# A nanobody against a Bacillales phage head-tail adapter

Exposed β-strands pose a mixed chemical problem. Their nonpolar side chains offer surface to bury, but any backbone groups covered along the way need hydrogen bonds to replace those made with water. The site on this target, a phage head-tail adapter protein from Bacillales, consisted of such strands and their neighboring loops.

Target sequence: MNEEFPHHVEFQIVGKVPDGGGGYKEDWVTVLDFNGFLDTPNSQELFQAQQLNYTLDRNLFYPYRTDVKEQMRCLFRYDSTVETYELVSKPQDQGGQRETMKLMLKLVPNG

Starting nanobody: DVQLQASGGGSVQAGGSLRLSCVASQNVEDFVMLGWYRQVPGSQRERVALIVEDLKLYAGSVEGRFTISRDNAKNSIYLQMNNLKPEDSAVYYCRAEGLGAYWGQGTQVTVSS

In silico complex, binder last:
Amino acid sequence: MNEEFPHHVEFQIVGKVPDGGGGYKEDWVTVLDFNGFLDTPNSQELFQAQQLNYTLDRNLFYPYRTDVKEQMRCLFRYDSTVETYELVSKPQDQGGQRETMKLMLKLVPNG
Amino acid sequence: DVQLQASGGGSVQAGGSLRLSCVASQNVEDFVMLGWYRQVPGSQRERVALIVEDLKLYAGSVEGRFTISRDNAKNSIYLQMNNLKPEDSAVYYCRAEGLGAYWGQGTQVTVSS
Repeated sequence: MNEEFPHHVEFQIVGKVPDGGGGYKEDWVTVLDFNGFLDTPNSQELFQAQQLNYTLDRNLFYPYRTDVKEQMRCLFRYDSTVETYELVSKPQDQGGQRETMKLMLKLVPNG
Repeated sequence: DVQLQASGGGSVQAGGSLRLSCVASQNVEDFVMLGWYRQVPGSQRERVALIVEDLKLYAGSVEGRFTISRDNAKNSIYLQMNNLKPEDSAVYYCRAEGLGAYWGQGTQVTVSS
């Protein structure tokens, strides 16, 4: 039941992309895409985040993998909307079982 | 107008090693992302290894066994494949991405048990 992953997400890093005129610009480059489950933090998590003065907007759960790195950002696209998230902390292996990862996310305003 | 030529595939016994090469017709440092993908018949291509800037990413099934590298002087990227398993058998494609995405024609890797 909790293993269904209906939400498609992308992960990006900053890279130097050719600008078409012989120079480079920094831009976000998609390096991973897969399905996960974007969920709302529970009341205890939200209370703890407020007490510690950090923002927690979403939890992402996804099948075990080790290639999501903390310098990445996460995009969620639905309909004509793009939500952009930064990682609050390193991805965690839930219970150490190598089955499901948990990743805490903060929404980036305006994209 | 960008051409990628993959080579180095072949048949090998399980536990063996192969090194794939991919030569680009333009400087590989002009691409933001370079990688290797593989495909078995009836499946979608899957990412095996990727270089973006100084970051290397690997599929979990190959981490610790495969190493991606780049040689800018030879306009080449490589995939060193160690401890090969029968499930690594596939057509391997190199890919480069900059202003557009470009694919090599693929090289067959066959691992027998």

All structures and binding effects described here were predicted by computation, not measured in a laboratory. Residues are numbered sequentially along each chain, without an antibody numbering scheme.

In the starting model, the binder's CDR1 reached target Y24, V29 and the strand from G15 to V17. CDR2 covered target I13, V31 and M72 and hydrogen-bonded to the backbone of target K16, while CDR3 touched target P18. Framework residues made polar contacts with target T66 and D67. Each design introduced swaps into the running best, initially this nanobody, and was compared with it.

## L50W

The CDR2 swap L50W reduced predicted binding. Leucine had rested on target V31, but the tryptophan design could not be placed reliably. The larger ring may have been hard to accommodate among the neighbors it had in this binder.

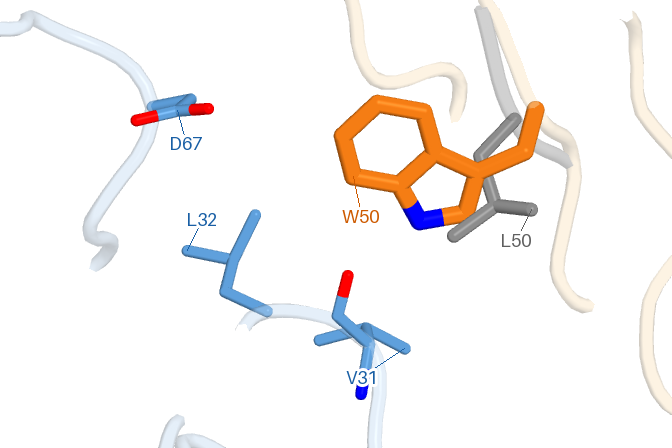
L50W laid onto the earlier pose, with the old side chain gray, the new one orange and target V31, L32 and D67 blue. In every panel, a dashed line is a polar contact in that particular model; some don't hold up in repeat predictions, and the text doesn't count them.

## V32Y/L50R

V32Y/L50R was predicted to bind worse. Binder V32 had fitted against target G15, K16, V17 and V29, and binder L50 against target V31. No dependable complex emerged, so either added bulk in CDR1 or a charge beside a nonpolar surface could have been responsible.

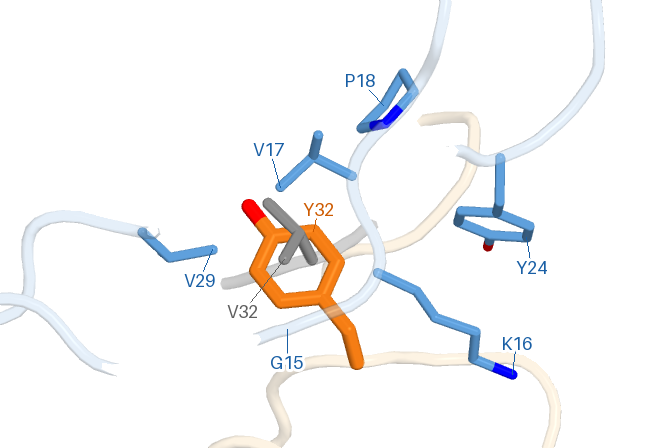
V32Y beside target G15, K16, V17, P18, Y24 and V29.

## L55I/Y58R/L99R

Computed binding fell sharply with L55I/Y58R/L99R. The two leucines had covered target I13 and P18, respectively, while binder Y58 only grazed target D67. The design changed the branching of one side chain and added two positive charges, but its uncertain geometry left the cause unresolved.

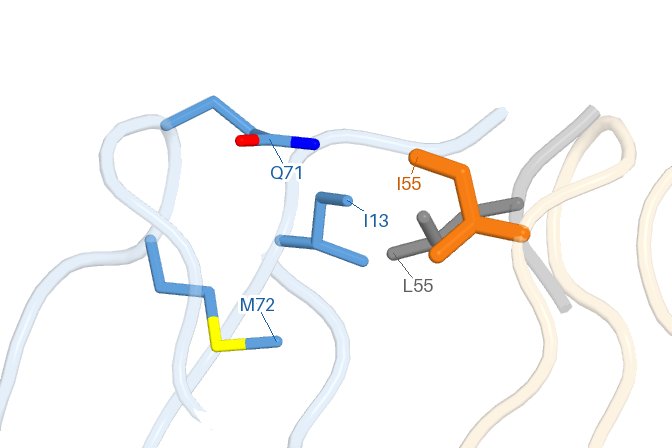
L55I near target I13, Q71 and M72.

## V52I

V52I was strongly disfavored by the calculation. This CDR2 valine had sat against target I13 and V31. Isoleucine keeps the same chemistry and adds only a methylene group, which suggested a tight space, although there was no trustworthy model to confirm crowding.

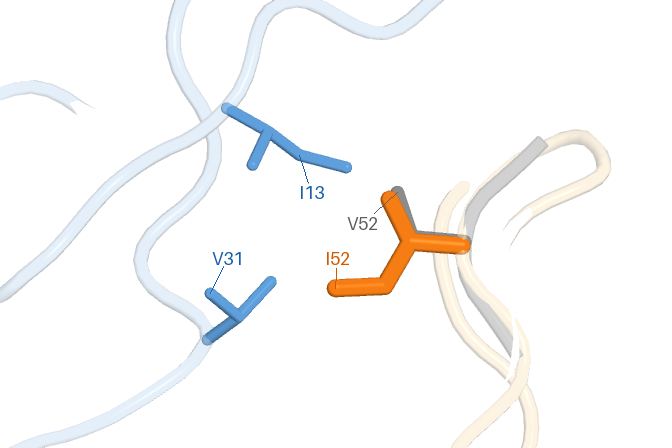
V52I laid onto the earlier pose, with target I13 and V31.

## E53Y

With E53Y, predicted binding was greatly reduced. The CDR2 glutamate had lain over target G15 and hydrogen-bonded to the backbone of target K16. The new contacts could not be established, but a broad, rigid ring may have been unsuited to such a close approach to the strand.

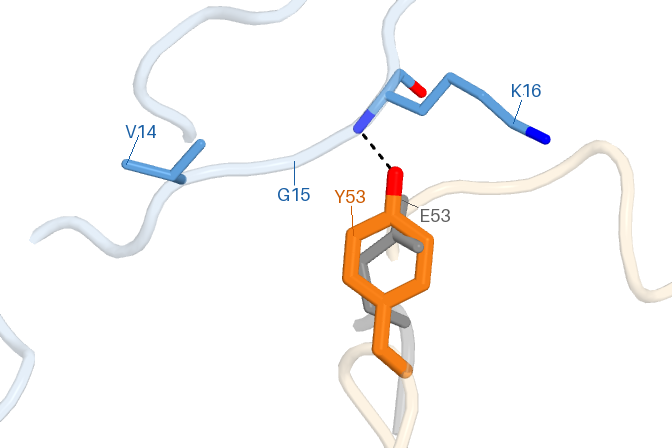
E53Y alongside target V14, G15 and K16.

## V52F

The V52F design was predicted to bind far worse. Valine's fit against target I13 and V31 gave way to an ill-defined complex. Since isoleucine and phenylalanine are both nonpolar and both larger than valine, size seemed the likeliest limit here.

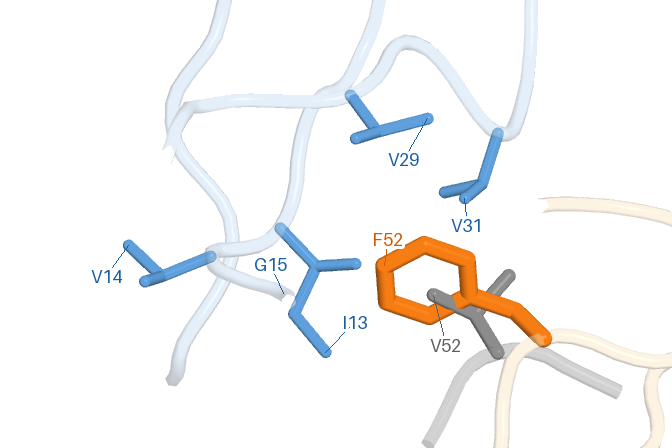
V52F with target I13, V14, G15, V29 and V31.

## L50F/E53A

L50F/E53A left predicted binding essentially unchanged and was not kept. Phenylalanine retained the contact with target V31, whereas alanine lost the hydrogen bond to target K16 and merely brushed target I13, V14 and G15. Binder M33 left target V29, and binder R47 lost both its salt bridge to target D67 and its like-charge approach to target R65. Gains and losses may have offset each other.

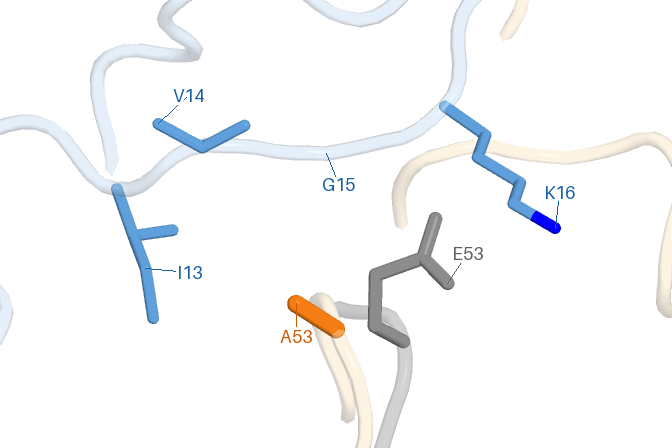
E53A beside target I13, V14, G15 and K16.

## E53Q/L99V

Computed binding went down with E53Q/L99V. Glutamine removed the charge from the side chain that had bonded to the target K16 backbone, and valine shortened the CDR3 residue that had met target P18. Either could have mattered, and the complex was too uncertain to distinguish them.

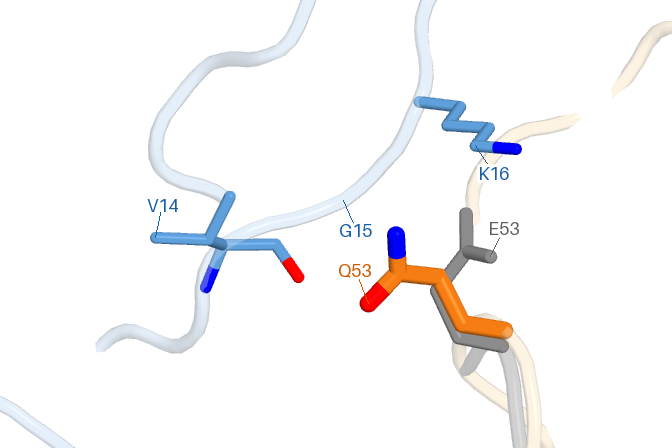
E53Q near target V14, G15 and K16.

## M33P/K56E

The calculation disfavored M33P/K56E. Binder M33 had leaned on target V29, while binder K56 had no persistent partner. Proline could have distorted CDR1, but without a reliable placement its effect could not be separated from the charge reversal in CDR2.

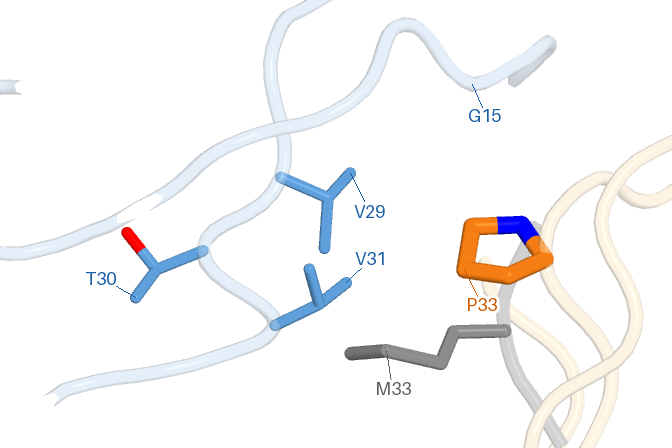
M33P with target G15, V29, T30 and V31.

## E29D

E29D made no appreciable difference to predicted binding, and the starting nanobody remained the running best. Both acidic side chains only skimmed target Y24, so shortening this CDR1 residue apparently disturbed little.

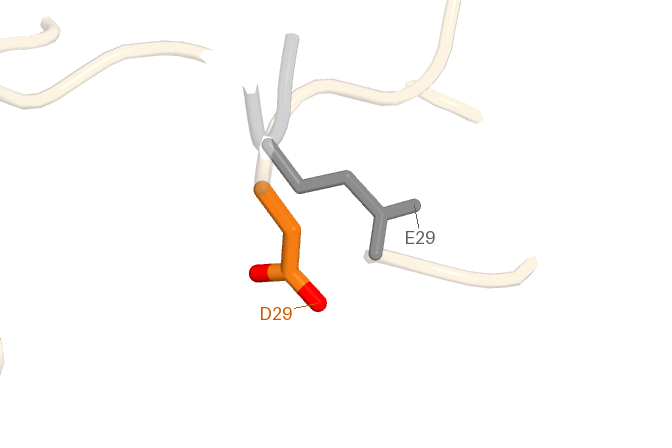
E29D, with no target residue near enough to be drawn.

## E29M/D30N

E29M/D30N improved predicted binding and became the running best. Where glutamate had scarcely reached target Y24, binder M29 formed a hydrogen bond to it through its own backbone. Binder N30 preserved the bond that aspartate had made to the same tyrosine, and binder L57 gained contact with target D67. Removing two negative charges may have let CDR1 settle differently, though this design did not isolate either swap.

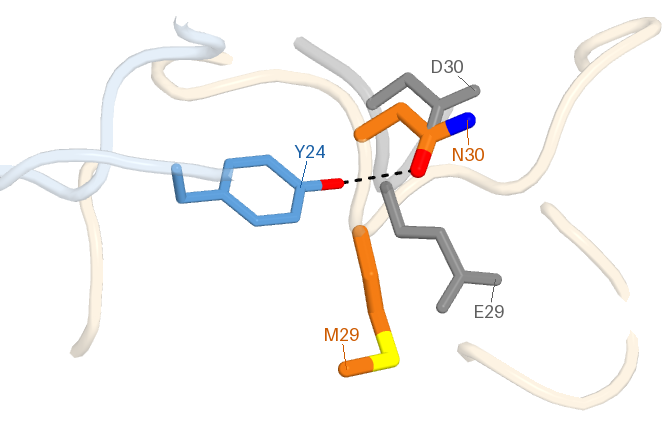
E29M and D30N beside target Y24.

## N30D/L50W

N30D/L50W was expected to reduce affinity. Binder D30 bonded to target Y24 through its backbone, and W50 made only glancing contact with target V31, which leucine had covered. Binder M29 moved its backbone bond from target Y24 to K16, binder V32 traded target G15 and V17 for Y24, and binder L99 reached target G22. The interface seemed to have shifted without seating the tryptophan.

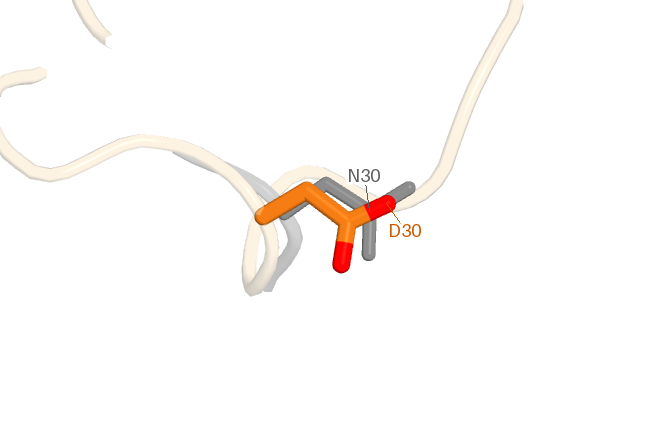
N30D with the old binder laid onto the new pose and no target residue close enough to be drawn.

## N30D/L50W/L57F

Computed binding went up with N30D/L50W/L57F, making it the running best. Binder W50 lay against target V31 and hydrogen-bonded to its backbone, which a leucine side chain cannot do. Binder F57 kept leucine's contacts with target V31, L32 and M72 but shed those with the charged D67 and K69. Binder D30 still bonded to target Y24.

Elsewhere, binder V52 gained target V29, binder M29 lost its bond to target Y24, and binder V32 withdrew from target G15 and K16. Only L57F distinguished this design from the preceding one, so phenylalanine made the difference in this setting, perhaps by helping the tryptophan to seat.

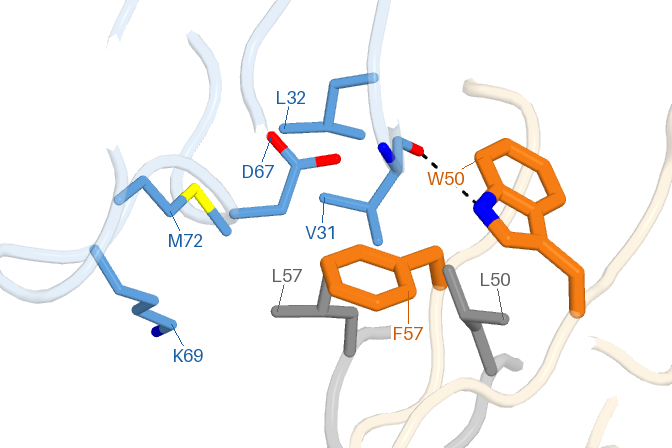
L50W and L57F with target V31, L32, D67, K69 and M72.

## W50L/F57L/A101S

W50L/F57L/A101S was predicted to bind much worse. Binder L50 still touched target V31 but lacked the hydrogen bond, and binder L57 exchanged target L32 for K69. Binder V32 regained target G15 and K16, while binder V52 lost target V29 and binder R47 again approached the like-charged target R65. Position 101 had no lasting contact before or after, so losing the aromatic pair was the more plausible cause.

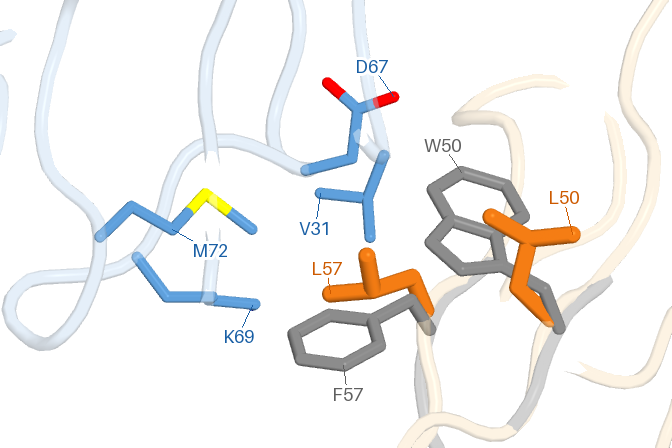
W50L and F57L near target V31, D67, K69 and M72, with the old binder laid onto the new pose.

## V32T

V32T was favored by the calculation and was carried forward as the running best. Threonine kept valine's contact with target V29, added contact with target K16 and hydrogen-bonded to that residue's backbone. Binder M29 also gained a backbone bond to target K16, and binder L99 settled against target G22 and G23. Threonine has nearly the shape of valine, with a hydroxyl replacing one methyl, so it probably satisfied the strand's backbone without demanding more room.

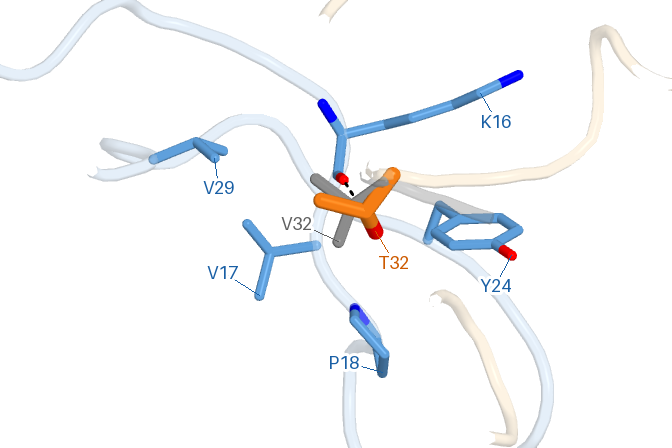
V32T beside target K16, V17, P18, Y24 and V29.

## F57W/G98E/L99I

Predicted binding dropped steeply with F57W/G98E/L99I. Binder F57 had covered target V31, L32 and M72. In CDR3, G98 had lightly touched target P18 and Y24, while L99 had nestled among target P18, G22, G23 and Y24, bonding to the tyrosine through its backbone. No credible arrangement was found, leaving an oversized ring and a disturbed CDR3 both possible.

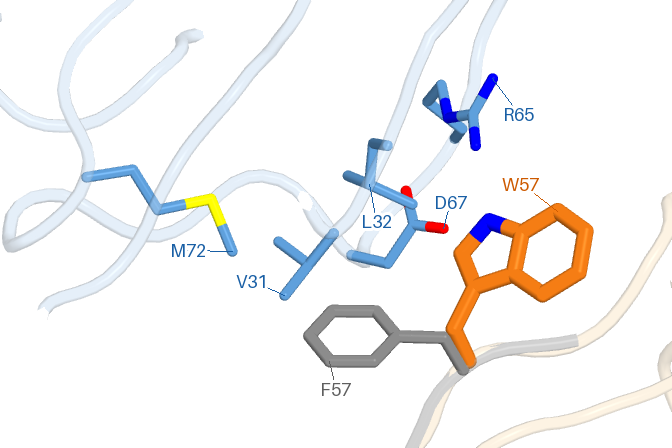
F57W laid onto the earlier pose, with target V31, L32, R65, D67 and M72.

## E53D/G98P

E53D/G98P was expected to reduce affinity substantially. Binder E53 had stretched across target I13 and G15 to the K16 backbone, a distance the shorter aspartate might not span. Proline could also have constrained CDR3 near target P18 and Y24. The modelled complex was too doubtful to test either explanation.

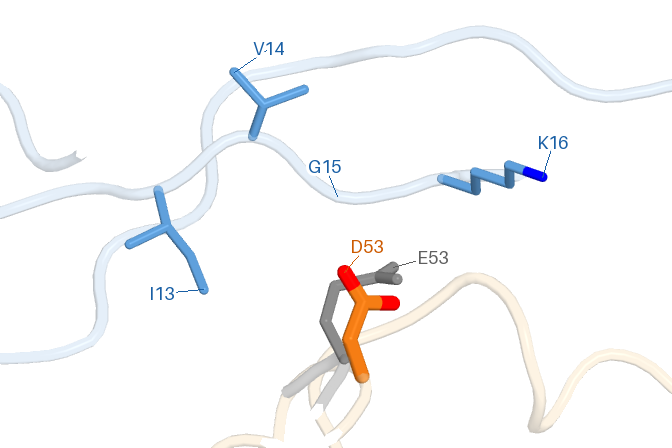
E53D alongside target I13, V14, G15 and K16.

## F57G

F57G lowered computed binding. Glycine kept none of the ring's contacts with target V31, L32 and M72. Binder W50 lost its bond to the target V31 backbone, which binder R47 took over, and reached target I13. Binder E63 gained a bond to target T66, while binder E53 and L99 lost target I13 and G23, respectively. These shifts supported the inference that phenylalanine both covered a nonpolar patch and helped position the tryptophan.

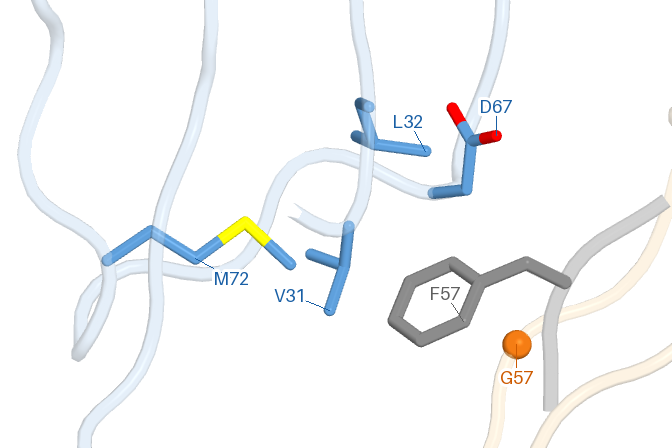
F57G near target V31, L32, D67 and M72.

## W50L/K56P/F57L

The calculation heavily disfavored W50L/K56P/F57L. The design removed both rings from the patch around target V31, along with the indole's hydrogen-bond donor, and yielded no well-defined complex. This agreed with the earlier return to two leucines, although proline might also have bent CDR2 at a position that had made no stable target contact.

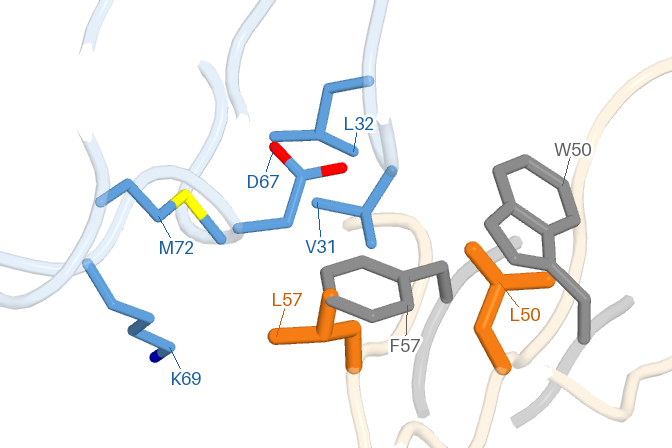
W50L and F57L with target V31, L32, D67, K69 and M72.

## The final design and what the target wants

The best design overall was the one produced by V32T, which differed from the start by E29M/V32T/L50W/L57F. It was predicted to bind far better than the starting nanobody, and its interface was modelled with confidence.

Final nanobody: DVQLQASGGGSVQAGGSLRLSCVASQNVMDFTMLGWYRQVPGSQRERVAWIVEDLKFYAGSVEGRFTISRDNAKNSIYLQMNNLKPEDSAVYYCRAEGLGAYWGQGTQVTVSS

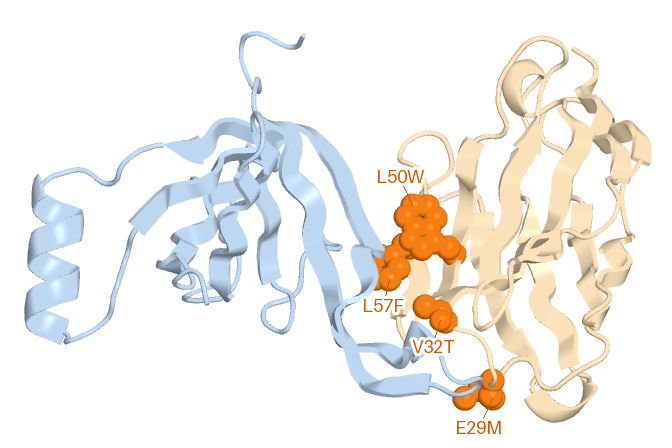
The whole final complex, with the target pale blue, the binder pale orange and the side chains that differ from the start as orange spheres.

The predictions favored an aromatic pair in CDR2, with binder F57 covering target V31, L32 and M72 and binder W50 bonding to the target V31 backbone. Tryptophan was disfavored while position 57 remained leucine, so the two were best treated as a unit. Beside them, the calculation preferred a compact valine at binder position 52, against target I13, V29 and V31, and binder L55 added cover over target I13.

Along the strand containing target K16, the predictions favored hydrogen bonds from a small threonine at binder position 32 and a long glutamate at 53, although alanine at 53 was tolerated alongside L50F. Binder M29 and D30 contributed through their backbones, and binder L99 supplied a nonpolar side chain for target P18, G22, G23 and Y24.

The clearest things to avoid, by the same predictions, were extra bulk at binder position 52, tyrosine at 53 and loss of the aromatic pair. Prolines in the binding loops and replacements for binder L99 also appeared only in disfavored designs, though always together with other swaps.